Nanobody variants against ribonuclease VapC

The target was ribonuclease VapC from Cyanophyceae: MGYLLDTNMVTAILKENPKVTNQLESLNRQNEEVFISGITYYEIERGLLAVKAVKKLSDFEKFLKKYQILLLDDMAIFQKASEIYADLKQRGLPIQDADIFIAATATIHNLIVVSHDSDLLRIKELQLEDWLQEELN

The starting nanobody, numbered sequentially rather than by an antibody scheme: QWQLVESGGGLVQAGGSLRLSCTASGFLVSRKLMGWYRQTAGNEREWVAFIDDDGDINYADSVKGRFTISRDNAKNTVYLQMNSLKPEDTAVYYCATLVLVRHQGEYYWGQGTPVTVSS

Here is the predicted structure of the unmutated complex.
């Protein structure tokens, strides 16, 4: 089973969060496949460019050499995204298009999405992990 | 660990009002999508209203303008103010949130509070 890291997980990796980094290293030792979406690439790249974060851009480039980027290059992804949008609208639980495309990409590729974004919980049957899960009390 | 406790249901005449409360323990309502659902006998639960962690609110068309969802973070409680009640609002009302269980988002439900609106 492969993994798709969303934007908040990649951001945590670039900030050297030990929980996320340790989990990623464990997956690498197990030879699990890890991907990111082109949506995640865009969200991180635009943010780092906007604040001229030269060091983090370099770190991000190094990260990208290790992990494949999955593009929105299959009509099946758009069809799945449309189904997810329609279900969410009918249940009164809309989420942003970026999250819908990440979920659709993962579904078409049979991947587990790794995210701290609780909005993804709204999507039926999406496989999720949260490497930043907070303890309550 | 987690608990959702609804209260405030009862019998009311059409045109009347009720305020439902849902008090959470084990998590902060301010950090979760919180919603109200309702169910009549023999039917699936239908959504009524929800408020997310950003404070964005949505209502089902059937209750827009009559029901108001709100939360009090200090009391860790979500409310449903139901005004201008109609007999078709008769149902068991449930508070709910979403949790991650075995790699999937699933609903976590309270026990429900019955509301009966008489004509």
């Amino acid at each position: 089973m492969g993994y798709l890291l969303d934007t908040n997980m990649v951001t945590a990796i670039l900030k050297e969060n030990p929980k996320v980094t340790n989990q990623l290293e464990s997956l690498n030792r197990q030879n699990e496949e890890v991907f990111i979406s082109g949506i995640t690439y865009y969200e991180i790249e635009r943010g780092l460019l906007a604040v001229k974060a030269v060091k983090k851009l370099s770190d991000f480039e190094k990260f990208l050499k290790k992990y494949q980027i999955l593009l929105l290059d299959d009509m099946a992804i758009f069809q799945k995204a449309s189904e997810i949008y329609a279900d969410l609208k009918q249940r009164g639980l809309p989420i942003q298009d970026a999250d819908i495309f990440i979920a659709a990409t993962a579904t078409i590729h049979n991947l587990i999405v790794v995210s701290h974004d609780s909005d993804l919980l709204r999507i039926k049957e999406l496989q999720l992990e949260d490497w930043l899960q907070e303890e309550l009390n | 660990q987690w608990q959702l406790v609804e209260s405030g249901g009862g019998l009311v005449q059409a045109g009347g009002s009720l305020r439902l409360s849902c008090t959470a323990s084990g998590f902060l309502v301010s950090r979760k999508l919180m919603g109200w659902y309702r169910q009549t006998a023999g039917n699936e639960r239908e959504w009524v209203a929800f408020i997310d962690d950003d404070g964005d609110i949505n209502y089902a068309d059937s209750v827009k303008g009559r029901f108001t969802i709100s939360r009090d973070n200090a009391k860790n409680t979500v409310y449903l103010q139901m005004n201008s009640l109609k007999p078709e609002d008769t149902a068991v009302y449930y508070c709910a949130t979403l949790v991650l269980v075995r790699h999937q988002g699933e609903y976590y439900w309270g026990q429900g509070t019955p509301v009966t609106v008489s004509s």

All structures and binding outcomes here were predicted by computation, and none was measured in an experiment.

1. Gly26Leu, in the binder's CDR1, was predicted to weaken binding. The glycine had only grazed target Leu136 and Asn137, and with leucine the complex could not be modelled reliably. The loop may have needed glycine's small size or backbone freedom. The starting design remained the current lead.

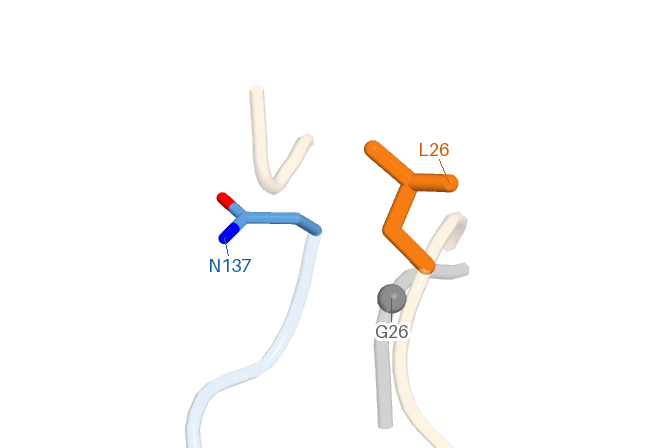
Gly26Leu near target Asn137, with the old residue in gray, the new side chain in orange and target residues in blue. Only one of the repeated predictions is pictured each time, with dashes for its possible hydrogen bonds; only those that persist from model to model count as bonds in the text.

2. Arg31Leu in CDR1 and Asp56Asn in CDR2 were together predicted to be neutral, and neither was kept. Binder Arg31 had formed a salt bridge with target Glu134, whereas leucine made no lasting contact, nor did either residue at position 56. The bridge therefore seemed dispensable.

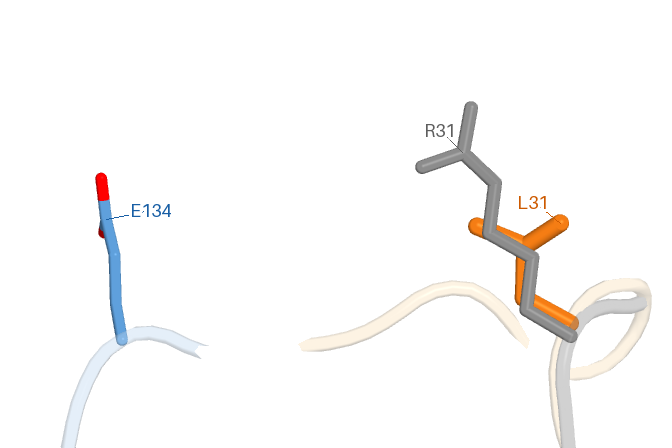
Arg31Leu shown with target Glu134.

3. With Phe50Thr, in CDR2, the modelled interaction got weaker. The phenyl ring had rested against target Gly92 and Leu93, and the variant had no dependable placement. Threonine was probably too short and polar to cover that stretch of loop.

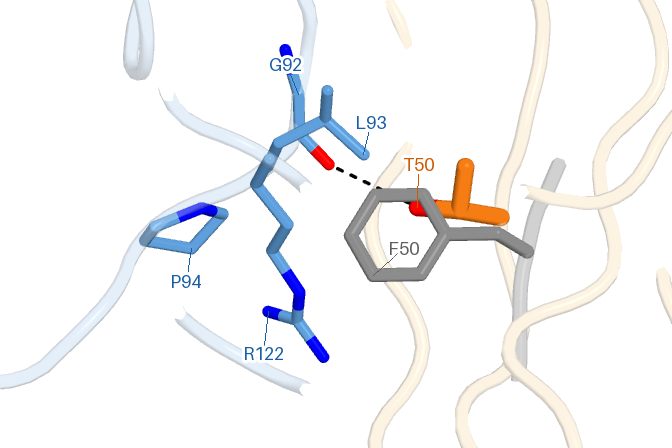
Phe50Thr with target Gly92, Leu93, Pro94 and Arg122.

4. Leu33Tyr, in CDR1, was predicted to be strongly deleterious. The leucine had nestled against target Leu93 and Arg122. No trustworthy structure emerged for the tyrosine, but its larger, rigid ring plausibly crowded those neighbours.

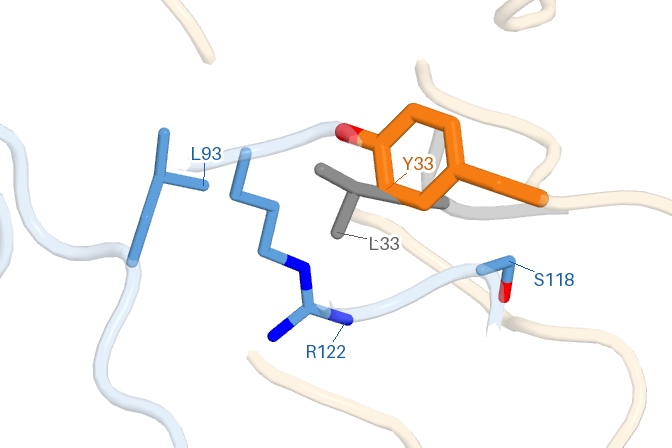
Leu33Tyr beside target Leu93, Ser118 and Arg122.

5. This candidate paired Phe50Tyr in CDR2 with Gly105Lys in CDR3, and predicted affinity fell sharply. In the current lead, Phe50 covered target Gly92 and Leu93, while Gly105 brushed target Leu121, Leu126 and Leu128. The new contacts were uncertain. Burying a hydroxyl or a long charged side chain among leucines could be costly, but the two effects could not be separated.

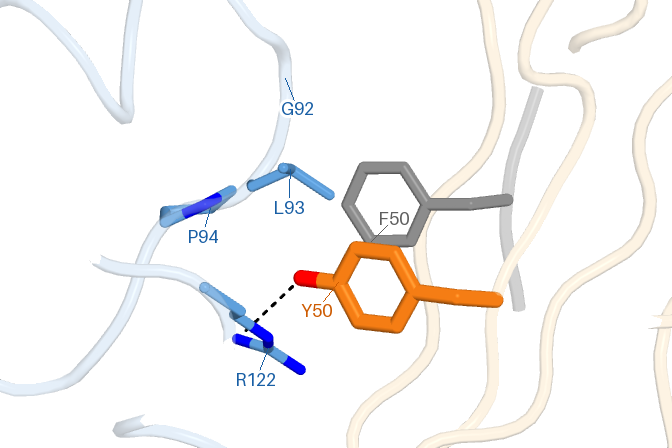
Phe50Tyr with target Gly92, Leu93, Pro94 and Arg122.

6. Arg31Gly in CDR1 plus Leu98Phe in CDR3 was predicted to diminish binding greatly. Arg31 had paired with target Glu134, and Leu98 had lain against target Leu121 and Arg122. The variant could not be positioned with confidence. Since candidate 2 had tolerated losing Arg31, the bulkier ring at 98 was the likelier cause, though glycine might also have loosened CDR1.

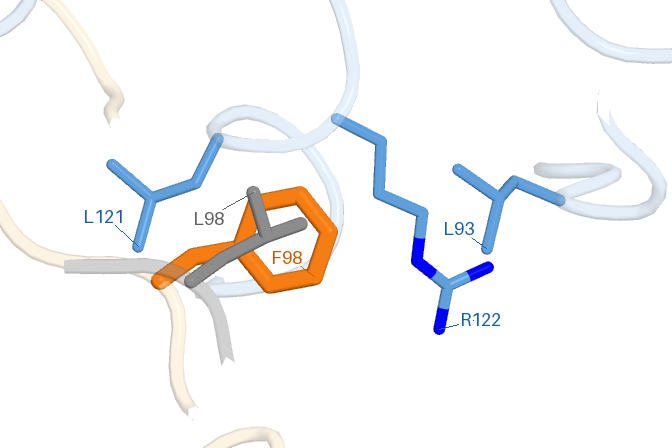
Leu98Phe near target Leu93, Leu121 and Arg122.

7. Asp52Gln in CDR2 and Gln104His in CDR3 made the modelled interaction much weaker. Asp52 had formed a salt bridge with target Arg122, whereas Gln104 had scarcely reached target Glu125 and Leu126. The lost negative charge was the more plausible explanation, although the new arrangement was unresolved and the candidate isolated neither mutation.

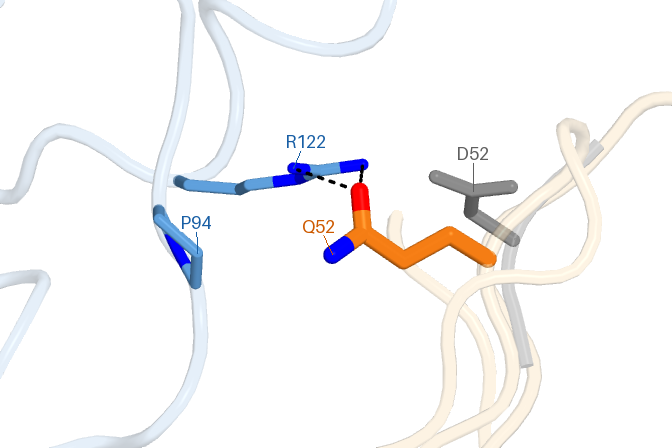
Asp52Gln with target Pro94 and Arg122.

8. Val99Glu and His103Arg, both in CDR3, were jointly predicted to be deleterious. Val99 had lightly touched target Leu121. His103 had shared a backbone-to-backbone hydrogen bond with target Leu128 and leaned on target Glu129. Either new charge might have disturbed the loop's fit, but no reliable complex was available to show how.

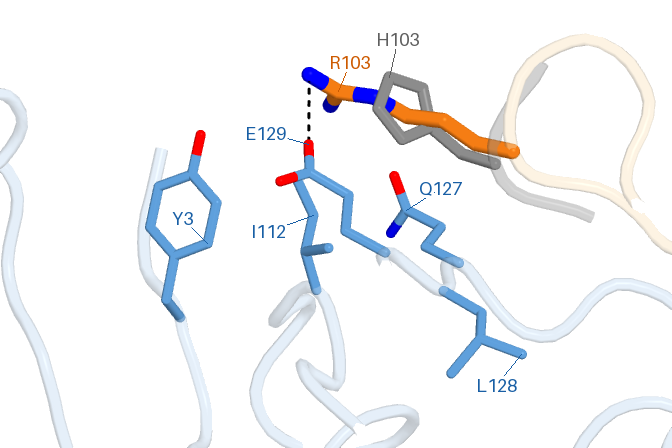
His103Arg among target Tyr3, Ile112, Gln127, Leu128 and Glu129.

9. Asp53Lys, in CDR2, was predicted to boost binding greatly. The aspartate had sat close to target Asp119, putting two negative charges together. Lysine only skimmed target Ser118 and Asp119, so the gain probably came from replacing repulsion with a complementary charge rather than from tight packing. Although binder Trp2 lost its contact with target Leu136, this candidate became the current lead.

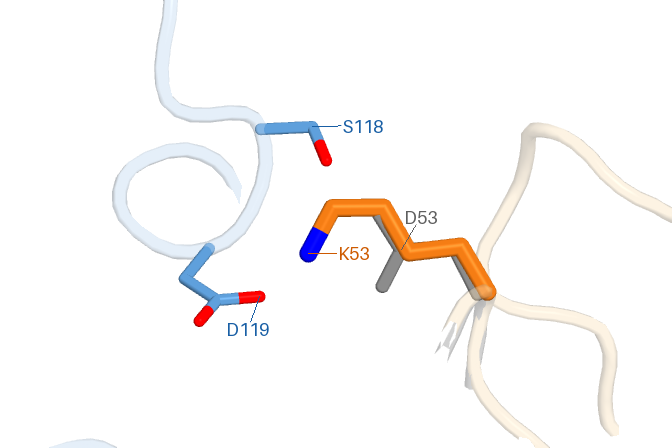
Asp53Lys beside target Ser118 and Asp119.

10. When His103Phe was introduced into CDR3 of the current lead, predicted affinity fell. Phenylalanine preserved the backbone pairing with target Leu128 and the packing against target Glu129. In the lead, however, the histidine side chain also hydrogen-bonded to the Leu128 backbone. A phenyl ring cannot do so, which likely explained the decline.

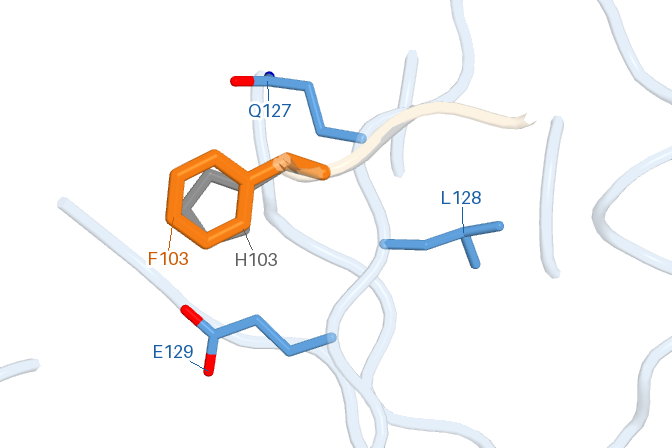
His103Phe with target Gln127, Leu128 and Glu129.

11. Phe50Trp, in CDR2, was predicted to diminish binding. Tryptophan kept the contact with target Leu93 and hydrogen-bonded to the backbone of target Arg91, but no longer covered target Gly92, whose backbone gained a hydrogen bond from binder Asn58. The added bonds apparently did not compensate for a poorer fit of the larger ring.

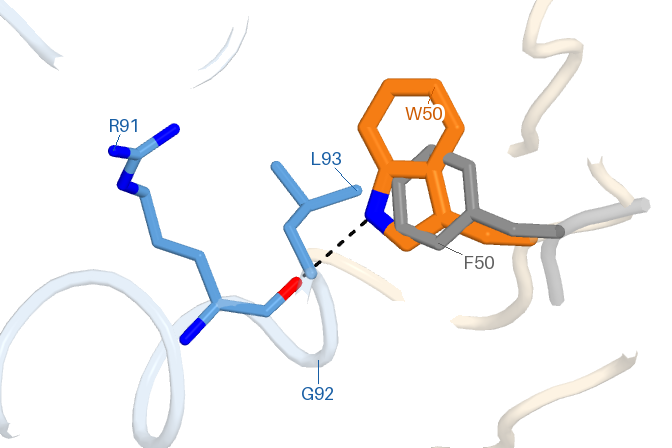
Phe50Trp with target Arg91, Gly92 and Leu93.

12. Leu98Ile, in CDR3, left the modelled interaction weaker. Both isomers touched target Leu121 and Arg122. Elsewhere, binder Trp2 regained target Leu136, and the side chain of binder His103 moved its hydrogen bond from target Leu128 to Glu129. These contacts did not clearly explain the result, though branching nearer the backbone may have altered the fit.

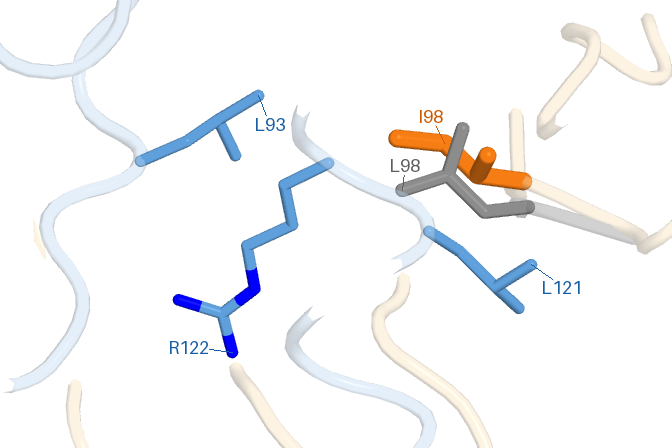
Leu98Ile near target Leu93, Leu121 and Arg122.

13. Gly105Ser and Tyr107Trp, both in CDR3, were predicted to strengthen binding. Where glycine had hardly met target Leu121, serine packed against it and hydrogen-bonded to its backbone. Tyrosine had only grazed target Arg91 and Leu93, while the broader tryptophan settled onto Leu93. Binder Trp2 also recovered target Leu136, and binder Asn58 came to rest on target Gly92 and Pro94. Either mutation or both may have helped by filling loosely occupied space, and both were carried forward in the current lead.

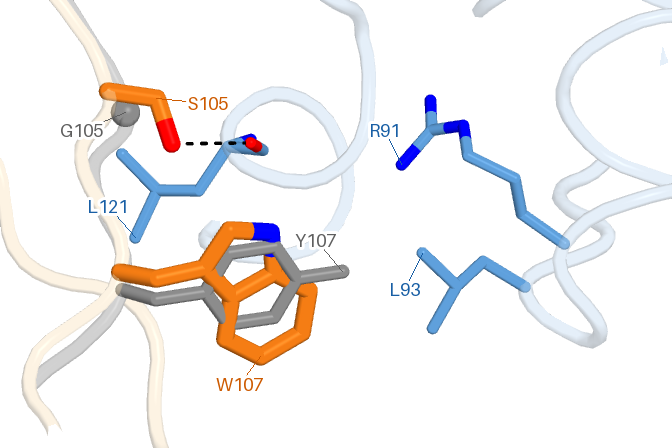
Gly105Ser and Tyr107Trp with target Arg91, Leu93 and Leu121.

14. With Leu98Tyr, in CDR3, predicted affinity fell steeply. Leucine had fitted against target Leu121 and Arg122, and the variant found no convincing binding arrangement. Taken with the phenylalanine and isoleucine variants, this suggested a site matched to leucine in both size and shape.

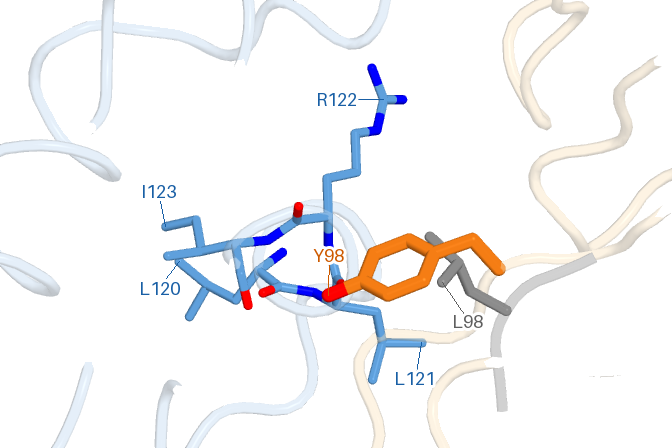
Leu98Tyr, laid onto the earlier design's pose, with target Leu120, Leu121, Arg122 and Ile123.

15. Phe50Leu and Asp52Tyr, both in CDR2, were predicted to weaken binding severely. Leucine retained the contact with target Leu93 and also reached target Gly92. Tyrosine hydrogen-bonded to the Gly92 backbone and lay against target Arg122, but the salt bridge was gone. Binder Trp47 lost its hydrogen bond to the backbone of target Gln90, and binder Asn58 lost its packing against target Gly92 and Pro94. As in candidate 7, the missing charge was a likely contributor, though it was not isolated.

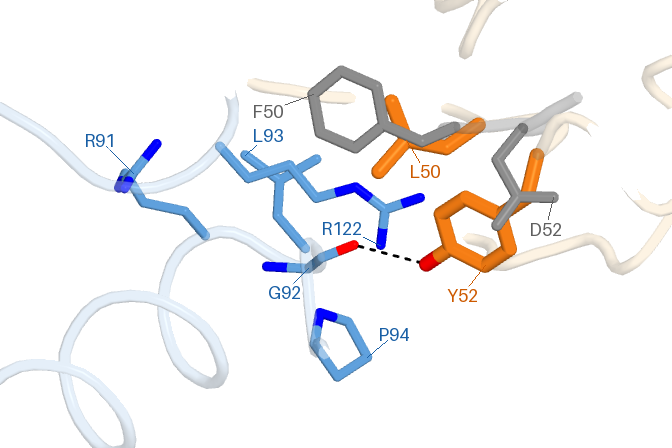
Phe50Leu and Asp52Tyr with target Arg91, Gly92, Leu93, Pro94 and Arg122.

The best design overall was candidate 13, carrying Asp53Lys, Gly105Ser and Tyr107Trp. It was predicted to bind far more strongly than the start, with a confidently modelled interface in which binder Lys53 formed a salt bridge with target Asp119.

Its sequence was: QWQLVESGGGLVQAGGSLRLSCTASGFLVSRKLMGWYRQTAGNEREWVAFIDKDGDINYADSVKGRFTISRDNAKNTVYLQMNSLKPEDTAVYYCATLVLVRHQSEWYWGQGTPVTVSS

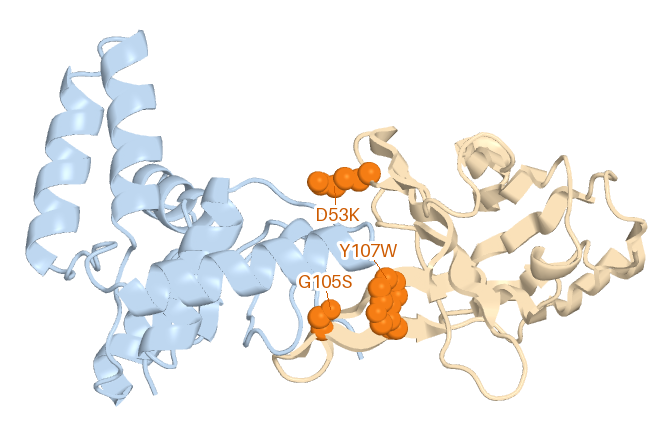
The whole final complex, with the target pale blue, the binder pale orange and the side chains that differ from the start as orange spheres.

For this target, the predictions favored complementary charges facing its Asp119 and Arg122: lysine at binder position 53 and, on the evidence of paired mutations, aspartate at 52. They also favored closely fitted hydrophobic side chains, with binder Leu33, Phe50 and Leu98 covering the patch formed by target Leu93, Leu121 and Arg122. Binder Trp47, against target residues 90 to 92, and binder Leu100, against target Leu121, Leu128 and Glu129, extended the interface but were never varied.

Elsewhere in the binder's CDR3, the models preferred a hydrogen-bonding histidine at 103, and a small polar serine at 105 together with tryptophan at 107. They disfavored a negative charge at 53, leucine in place of Gly26, aromatic rings at 33 or 98, isoleucine at 98 and every candidate that replaced Phe50 or Asp52, even those that gained new hydrogen bonds.